Mutating a nanobody against a Mesorhizobium DUF3606 protein

The target is a DUF3606 domain-containing protein from an unclassified Mesorhizobium: MQGKKTASGDLPYDVLEFAAKHGLTAKAAEVVLTINGPSKHRCDAAAVAFQDALRQRAQRRPSSLSKPTD

The starting nanobody, numbered sequentially rather than by an antibody scheme, is: DVQLVESGGGLVQPGGSLRLSCAASGRTSSIIATGWFRQAPGKEREFVVAILDDGTIYDAVSLEGRFTISRDNAKNTVYLQINSLRPEDTAVYYCASIARLRSGSTGERIIRMYWGQGTLVTVSS

In silico complex, binder last:
């Protein structure tokens, strides 16, 4: 079993900075950074694609996404 | 502290479907996301799709919605439904989980990825 330990200092961005940059929750930003690091370019591209996918889902079901209770 | 066991791989014809399973055991309450990667012969491992613990789905845009992830919390199992299979989908599919842990000595938040053994999907033409 392989575990990969990553402190926030090992990620290409600070998690909260990345979340703010791309309009993601902190948890989503952490997941994107963990999956796509260490490349800043790869992480930024992934975050853009993720937000685009979220927008497409909102267009498909706009009423269910127009009033989230978070 | 997290063990992942994949199943469901096999040989299928183009246009067919498969459902892969990933059963998690151990410290599953620490998991913040579970998902799938794949590695085709001669290529780098690539991300396919993940589901976060709040139900949010993060998928690779290039997969055109053919890959559907779902989760059964009672069984600690995540599923990947692969539809309209194409020869280029041939790969070893790996389940992976991201866990948020704390260091016992410093209290520092740490992130670990755990990987399953992989399950082979072959799409023969």
């Amino acid at each position: 079993m392989q575990g990969k330990k990553t402190a926030s200092g090992d990620l290409p961005y600070d998690v909260l900075e990345f979340a703010a940059k791309h309009g993601l929750t902190a948890k989503a930003a952490e997941v994107v950074l963990t999956i796509n690091g260490p490349s800043k370019h790869r992480c930024d591209a992934a975050a853009v694609a993720f937000q685009d996918a979220l927008r497409q889902r909102a267009q498909r079901r706009p009423s269910s996404l127009s009033k989230p209770t978070d | 502290d997290v063990q992942l066991v994949e199943s469901g791989g096999g040989l299928v014809q183009p246009g067919g479907s498969l459902r892969l399973s990933c059963a998690a055991s151990g410290r599953t309450s620490s998991i913040i996301a579970t998902g799938w990667f794949r590695q085709a012969p001669g290529k780098e491992r690539e991300f396919v799709v993940a589901i976060l613990d709040d139900g949010t789905i993060y998928d690779a845009v290039s997969l055109e919605g053919r890959f559907t992830i779902s989760r059964d919390n009672a069984k600690n199992t995540v599923y990947l439904q692969i539809n309209s299979l194409r020869p280029e989908d041939t790969a070893v599919y790996y389940c992976a989980s991201i866990a948020r842990l704390r260091s016992g000595s410093t209290g520092e938040r740490i992130i670990r990825m755990y990987w399953g053994q992989g399950t082979l999907v072959t799409v023969s033409s």

All structures and binding outcomes here are computed predictions, not measurements.

The first mutant changes the nanobody's aspartate 53 to glutamine and isoleucine 111 to glutamine. Asp53, in CDR2, forms a salt bridge with target Lys27, while Ile111, in CDR3, rests against target Glu30 and Thr34. Is this mutant predicted to bind more strongly than the starting design? No, it appears far weaker, with no reliable bound structure. Losing the charge pair may contribute, but either mutation could be responsible.

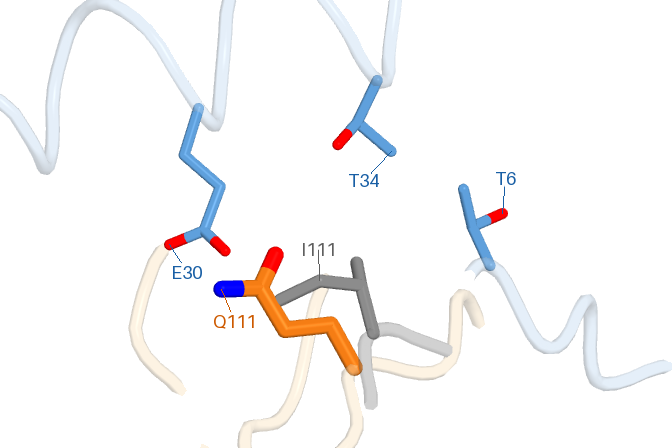
Isoleucine 111 to glutamine, overlaid on the earlier pose, with the old side chain gray, the new one orange and target Thr6, Glu30 and Thr34 blue. Here and below, any dashes link polar atoms that lie close in one sampled model; the description keeps to bonds found in a majority of the models.

Again from the starting design, the next mutant changes leucine 52 to isoleucine and arginine 112 to isoleucine. Leu52, in CDR2, touches target Ala28 and Val31; Arg112, in CDR3, only grazes target Lys4 and Lys5. True or false: it would outperform the starting design in predicted binding? True, and both mutations are kept. Ile52 adds target Lys27 to its contacts, and Ile112 settles against target Lys5. Binder Trp115 gains target Lys4, while Ile111 loses target Thr34. Removing a positive charge near two lysines plausibly helps.

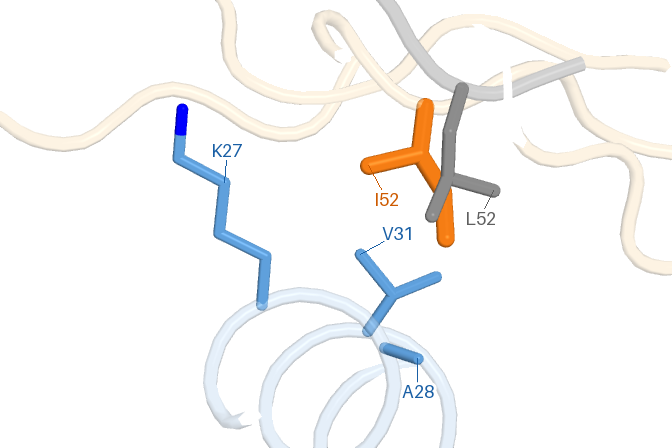
Leucine 52 to isoleucine, beside target Lys27, Ala28 and Val31.

Binder Ile32, in CDR1, touches target Glu30 and Val31, and Ile52 covers target Lys27, Ala28 and Val31. Is predicted binding diminished by changing isoleucine 32 to tryptophan and isoleucine 52 to alanine? Yes, greatly, and no convincing complex emerges. Tryptophan may crowd this target helix, while alanine may leave a gap over it.

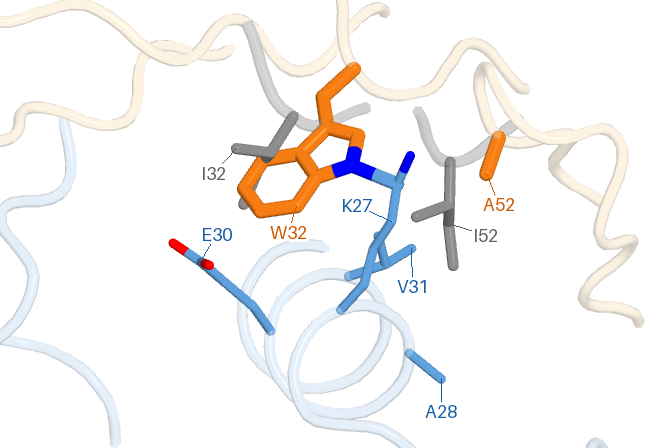
Isoleucine 32 to tryptophan and isoleucine 52 to alanine, with target Lys27, Ala28, Glu30 and Val31.

Binder Tyr58, in CDR2, lies against target Val32, Ile35 and Phe50 and hydrogen-bonds to Asn36. Binder Met113, in CDR3, touches target Thr34 and pairs backbones with Thr6. Would changing tyrosine 58 to valine and methionine 113 to serine make a stronger or a weaker candidate? Much weaker, the prediction suggests, with no dependable placement. Both shorter side chains probably give up hydrophobic contact.

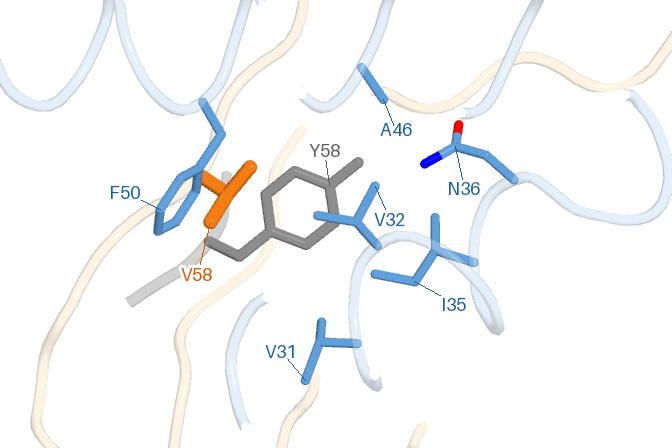
Tyrosine 58 to valine, among target Val32, Ile35, Asn36 and Phe50.

Another mutant changes aspartate 53 to glycine and tyrosine 58 to lysine, replacing the partners of target Lys27 and of the target's Val32, Ile35 and Phe50 patch. Is it predicted to bind more strongly? No, it appears far weaker, and its position is uncertain. Glycine cannot form the salt bridge, and lysine's charge probably suits the oily patch poorly.

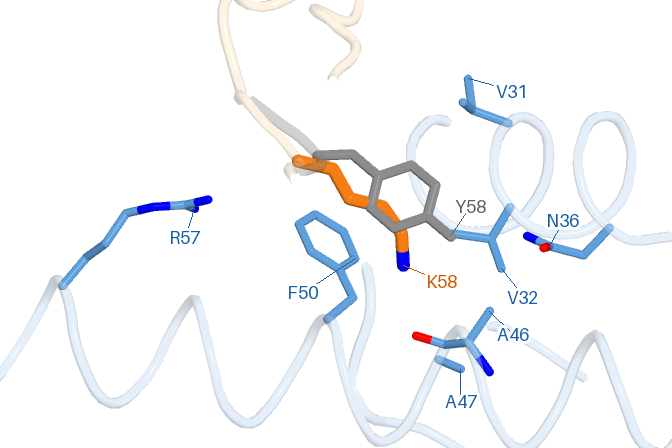
Tyrosine 58 to lysine, overlaid on the earlier pose near target Val32, Asn36 and Phe50.

Binder Thr56, in CDR2, touches target Phe50, and Met113 meets target Thr6 and Thr34. True or false: changing threonine 56 to isoleucine and methionine 113 to tyrosine would beat the best design so far in predicted binding? True, and both are carried forward. Ile56 stays on Phe50, likely a better match for that nonpolar ring. Tyr113 keeps methionine's contacts, adds target Ser8 and hydrogen-bonds to the Thr34 backbone. Binder Ile112 gains target Ala7, while binder Val61 and Ile98 lose target Ala49 and Val31, respectively. Either mutation could supply the gain.

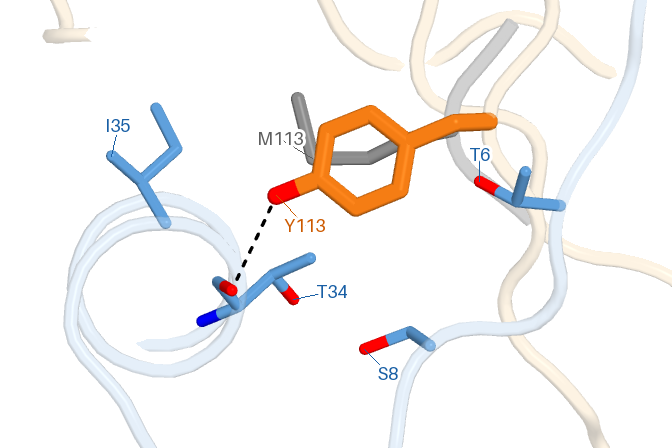
Methionine 113 to tyrosine, with target Thr6, Ser8, Thr34 and Ile35.

Binder Ile52 now touches target Ala28 and Val31, while Ile111 pairs backbones with target Ser8 and contacts Ser8, Glu30 and Thr34. Is predicted binding diminished by changing isoleucine 52 to valine and isoleucine 111 to proline? Yes, severely, leaving no trustworthy complex. Proline lacks a backbone amide hydrogen and may disrupt the pairing, while valine may reach the helix less well.

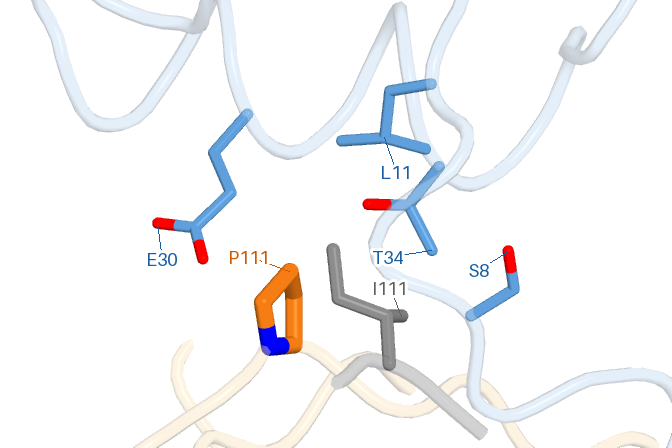
Isoleucine 111 to proline, with target Ser8, Leu11, Glu30 and Thr34.

Binder Ile56 leans on target Phe50, and Tyr113 spans target Thr6, Ser8 and Thr34. Would changing isoleucine 56 to proline and tyrosine 113 to histidine make a stronger or a weaker candidate? Far weaker, by prediction, with no clear binding arrangement. Proline could distort CDR2, and histidine may be too short to bridge the same residues.

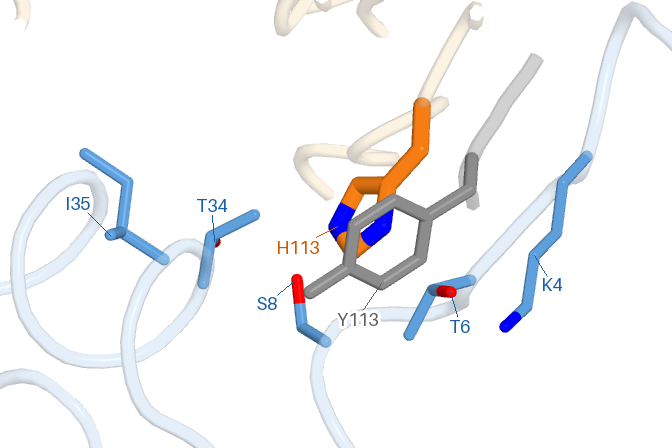
Tyrosine 113 to histidine, with target Thr6, Ser8, Thr34 and Ile35.

The next mutant changes isoleucine 56 to tyrosine, beside target Phe50, and isoleucine 111 to valine, beside target Ser8, Glu30 and Thr34. Is it predicted to bind more strongly? No, it appears weaker. Tyr56 trades Phe50 for target Leu54, and Val111 retains only Ser8. Binder Arg109 gains a salt bridge to Glu30, but binder Ile112 and Gln117 lose target Ala7 and Met1, respectively. Reduced packing against the target's helices may explain the decline.

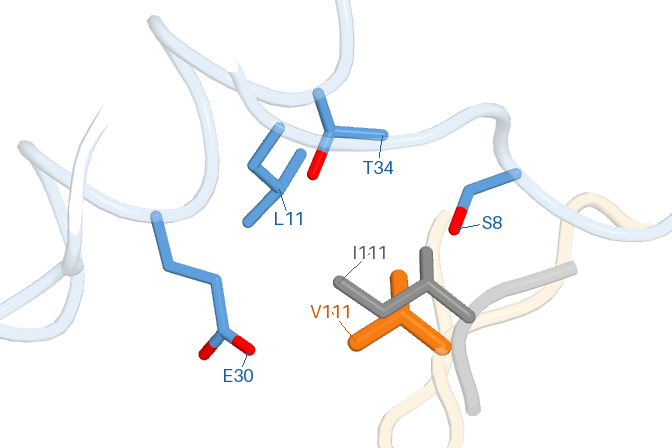
Isoleucine 111 to valine, with target Ser8, Leu11, Glu30 and Thr34.

Binder Ile52 contacts target Ala28 and Val31, and Ile112 contacts target Ala7. True or false: changing isoleucine 52 to valine and isoleucine 112 to leucine would improve predicted binding? False, the mutant would fall far behind, and it cannot be placed reliably. The contacts do not explain so large an effect from such conservative changes.

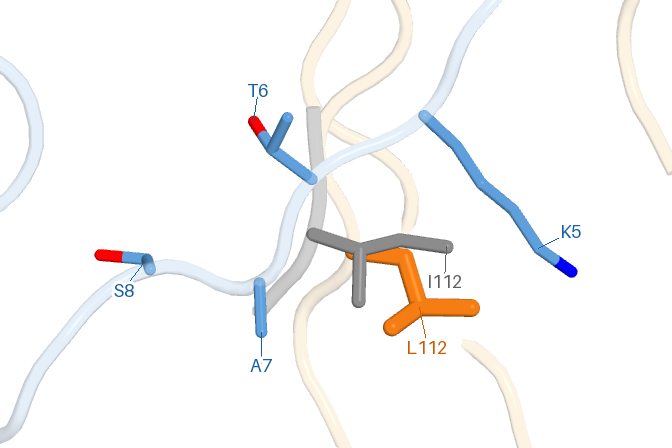
Isoleucine 112 to leucine, overlaid on the earlier pose along target Lys5 to Ser8.

In CDR2, Asp53 and Asp54 both touch target Lys27, with Asp53 making the salt bridge. Is predicted binding diminished by changing aspartate 53 to glycine and aspartate 54 to tyrosine? Yes, sharply, and the complex is poorly defined. Removing two negative charges beside the lysine is a likely cause.

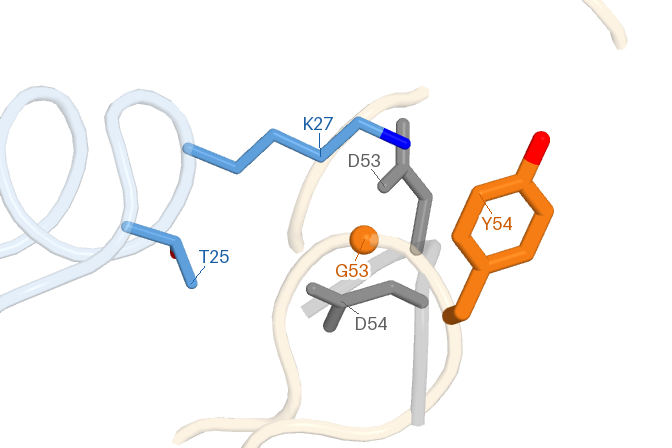
Aspartate 53 to glycine and aspartate 54 to tyrosine, overlaid on the earlier pose near target Thr25 and Lys27.

Changing isoleucine 56 to threonine and isoleucine 112 to arginine restores two starting residues, at positions touching target Phe50 and Ala7. Would this be a stronger or a weaker candidate? Much weaker, as modelled, with no credible bound structure. Threonine offers less nonpolar surface, and arginine may be repelled by the target's nearby lysines.

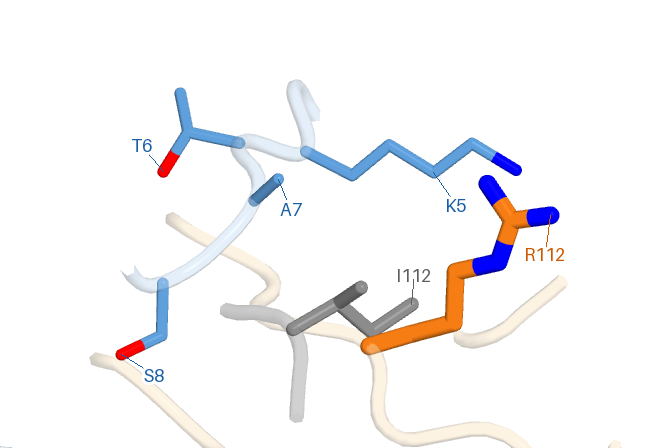
Isoleucine 112 to arginine, overlaid on the earlier pose along target Lys5 to Ser8.

The backbone of Ile57, in CDR2, hydrogen-bonds to target Arg57, and Tyr114, in CDR3, lies against target Lys5. Is a mutant changing isoleucine 57 to leucine and tyrosine 114 to histidine predicted to bind more strongly? No, it appears far weaker and finds no definite position. Histidine may cover Lys5 less well, but leucine could make the same backbone bond, so the cause is unclear.

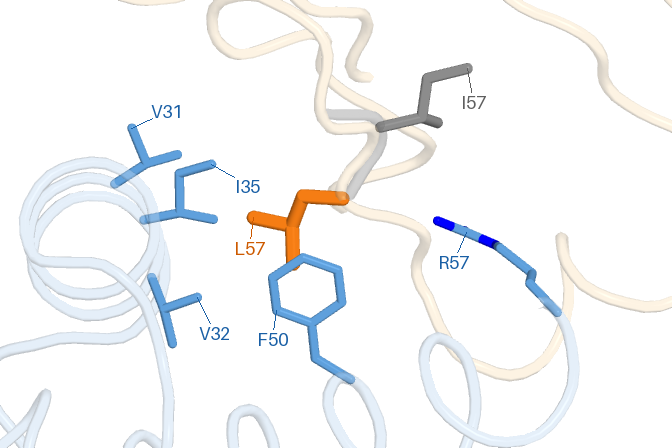
Isoleucine 57 to leucine, overlaid on the earlier pose near target Ile35, Phe50 and Arg57.

In CDR3, Ile110 has no consistent target contact, while Ile111 meets target Ser8, Glu30 and Thr34. True or false: changing isoleucine 110 to arginine and isoleucine 111 to asparagine would beat the best design so far in predicted binding? True, by a wide margin, and both are kept. Arg110 forms a salt bridge with target Asp10 and bonds to the Ser8 backbone. Asn111 keeps the Ser8 pairing and hydrogen-bonds to Glu30 and Thr34.

Binder Arg109 also pairs backbones with target Leu11, and Gln117 reaches target Gln2. The new polar network seems to outweigh three losses: binder Ile112 on target Ala7, Trp115 packing against target Lys4, and the Tyr113 bond to target Thr34.

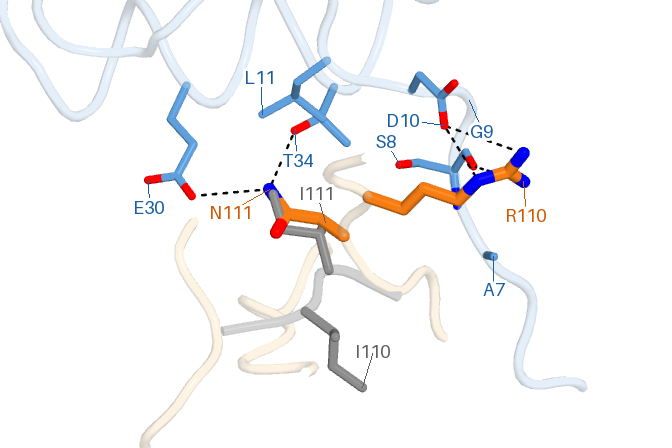
Isoleucine 110 to arginine and isoleucine 111 to asparagine, with target Ser8, Asp10, Glu30 and Thr34.

Binder Ile52 covers target Lys27, Ala28 and Val31, and Asn111 bonds to target Ser8, Glu30 and Thr34. Is predicted binding diminished by changing isoleucine 52 to leucine and asparagine 111 to leucine? Yes, greatly. Leu52 touches the same residues, and Leu111 keeps the Ser8 bonds but merely rests against Glu30 and Thr34. Binder Arg109 loses its backbone bond to target Leu11, Arg110 its packing against target Asp10, and Asp54 its contact with Lys27. The thinner hydrogen-bond network is the likeliest explanation.

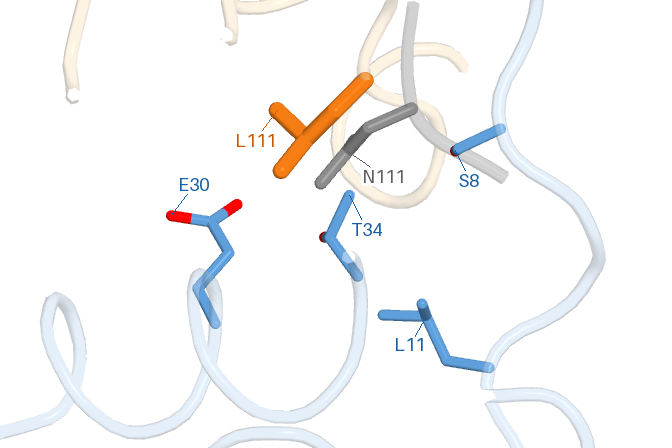
Asparagine 111 to leucine, with target Ser8, Leu11, Glu30 and Thr34.

Binder Tyr113 pairs backbones with target Thr6 and touches Ser8 and Thr34, while Tyr114 contacts target Lys5. Would changing tyrosine 113 to phenylalanine and tyrosine 114 to arginine make a stronger or a weaker candidate? Far weaker, the prediction indicates. Phe113 touches target Thr34 and Ile35 but loses Thr6 and Ser8, and Arg114 finds no lasting partner. Binder Asp1, Asp54 and Arg109 lose links to target Lys5, Lys27 and Leu11, respectively, though binder Phe37 and Asn111 gain packing on target Ile35 and Glu30. The hold on the target's N-terminal strand seems to loosen, perhaps partly through repulsion between Arg114 and Lys5.

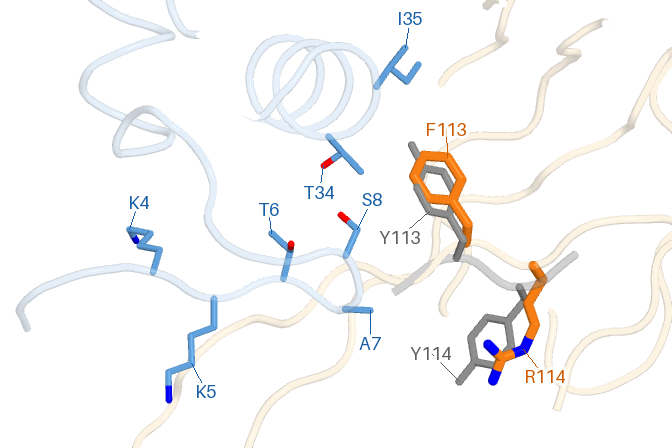
Tyrosine 113 to phenylalanine and tyrosine 114 to arginine, with target Lys5, Thr6, Ser8, Thr34 and Ile35.

Another mutant changes aspartate 54 to glutamate, beside target Lys27, and tyrosine 113 to leucine, beside target Thr6, Ser8 and Thr34. Is it predicted to bind more strongly? No, it appears much weaker. Glu54 keeps Lys27 and adds a hydrogen bond to target Thr25, and binder Ile32 also reaches Lys27. Leu113 retains Thr6 and Ser8 but loses Thr34, suggesting that reaching the helix matters more than these additions.

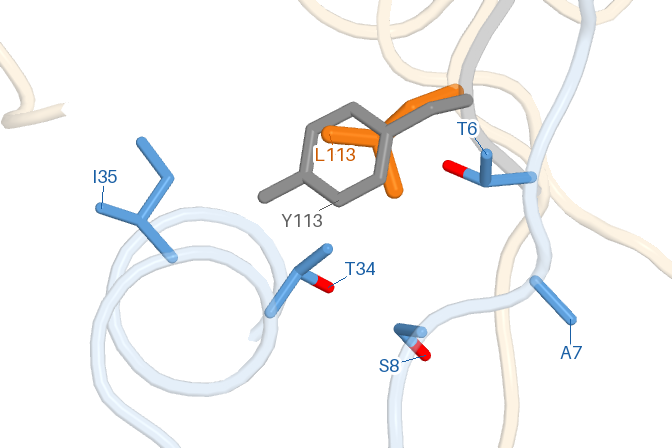
Tyrosine 113 to leucine, with target Thr6, Ser8, Thr34 and Ile35.

Binder Ile112 sits against target Lys5, and Tyr113 links target Thr6 and Ser8 to Thr34. True or false: changing isoleucine 112 to leucine and tyrosine 113 to alanine would improve predicted binding? False, the mutant would fall far short, with no reliable complex. Alanine probably leaves a hollow where the ring sat, and leucine may suit a strand less well than isoleucine.

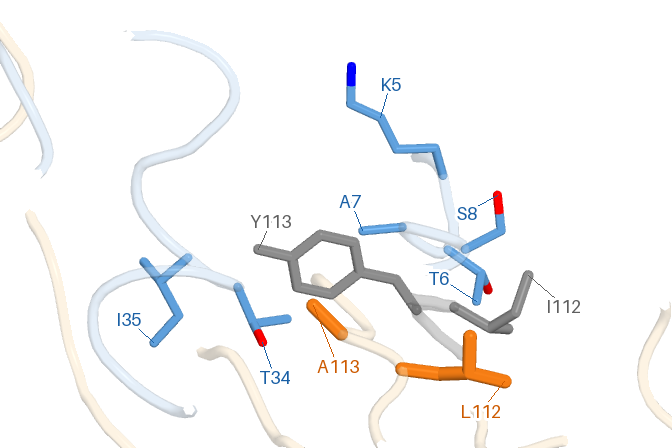
Isoleucine 112 to leucine and tyrosine 113 to alanine, with target Lys5, Thr6, Ser8 and Thr34.

The best design overall carries Ile52, Ile56, Arg110, Asn111, Ile112 and Tyr113. It has a confidently modelled interface and is predicted to bind far better than the starting nanobody.

Its sequence is: DVQLVESGGGLVQPGGSLRLSCAASGRTSSIIATGWFRQAPGKEREFVVAIIDDGIIYDAVSLEGRFTISRDNAKNTVYLQINSLRPEDTAVYYCASIARLRSGSTGERRNIYYWGQGTLVTVSS

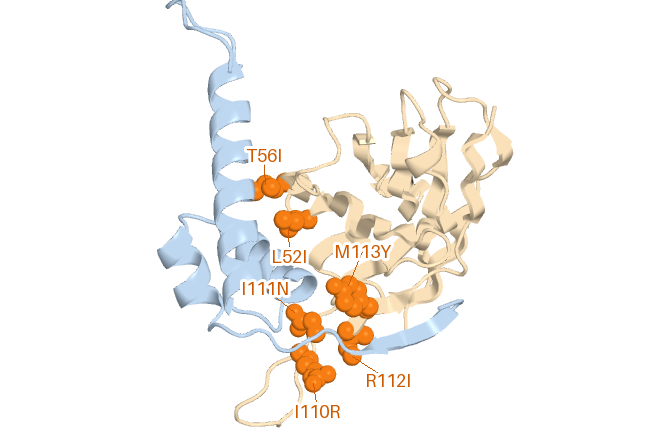
The final complex, with the target pale blue, the binder pale orange and side chains that differ from the start as orange spheres.

The predictions favor a binder that holds both the target's N-terminal segment and its helices. Binder residues 109, 111, 113 and 115 pair backbones with the target between Gly3 and Leu11. Along this stretch, the favored side chains are arginine at 110 for target Asp10, asparagine at 111 for target Glu30 and Thr34, isoleucine at 112 and tyrosine at 114 beside target Lys5, and tyrosine at 113 spanning target Ser8 and Thr34. Binder Arg100 and Arg109 add salt bridges to Glu30.

In CDR2, the predictions favor isoleucine at 52 over target Ala28 and Val31, isoleucine at 56 on target Phe50, and tyrosine at 58 against target Val32, Ile35, Asn36 and Phe50. Aspartates at 53 and 59 meet target Lys27 and Arg57.

They disfavor prolines at 56 or 111, smaller side chains at 52, 58 or 113, loss of negative charge near target Lys27, and arginine beside target Lys5. Because every mutant changes two residues, these preferences are inferences from pairs, and even conservative swaps can carry a large predicted cost.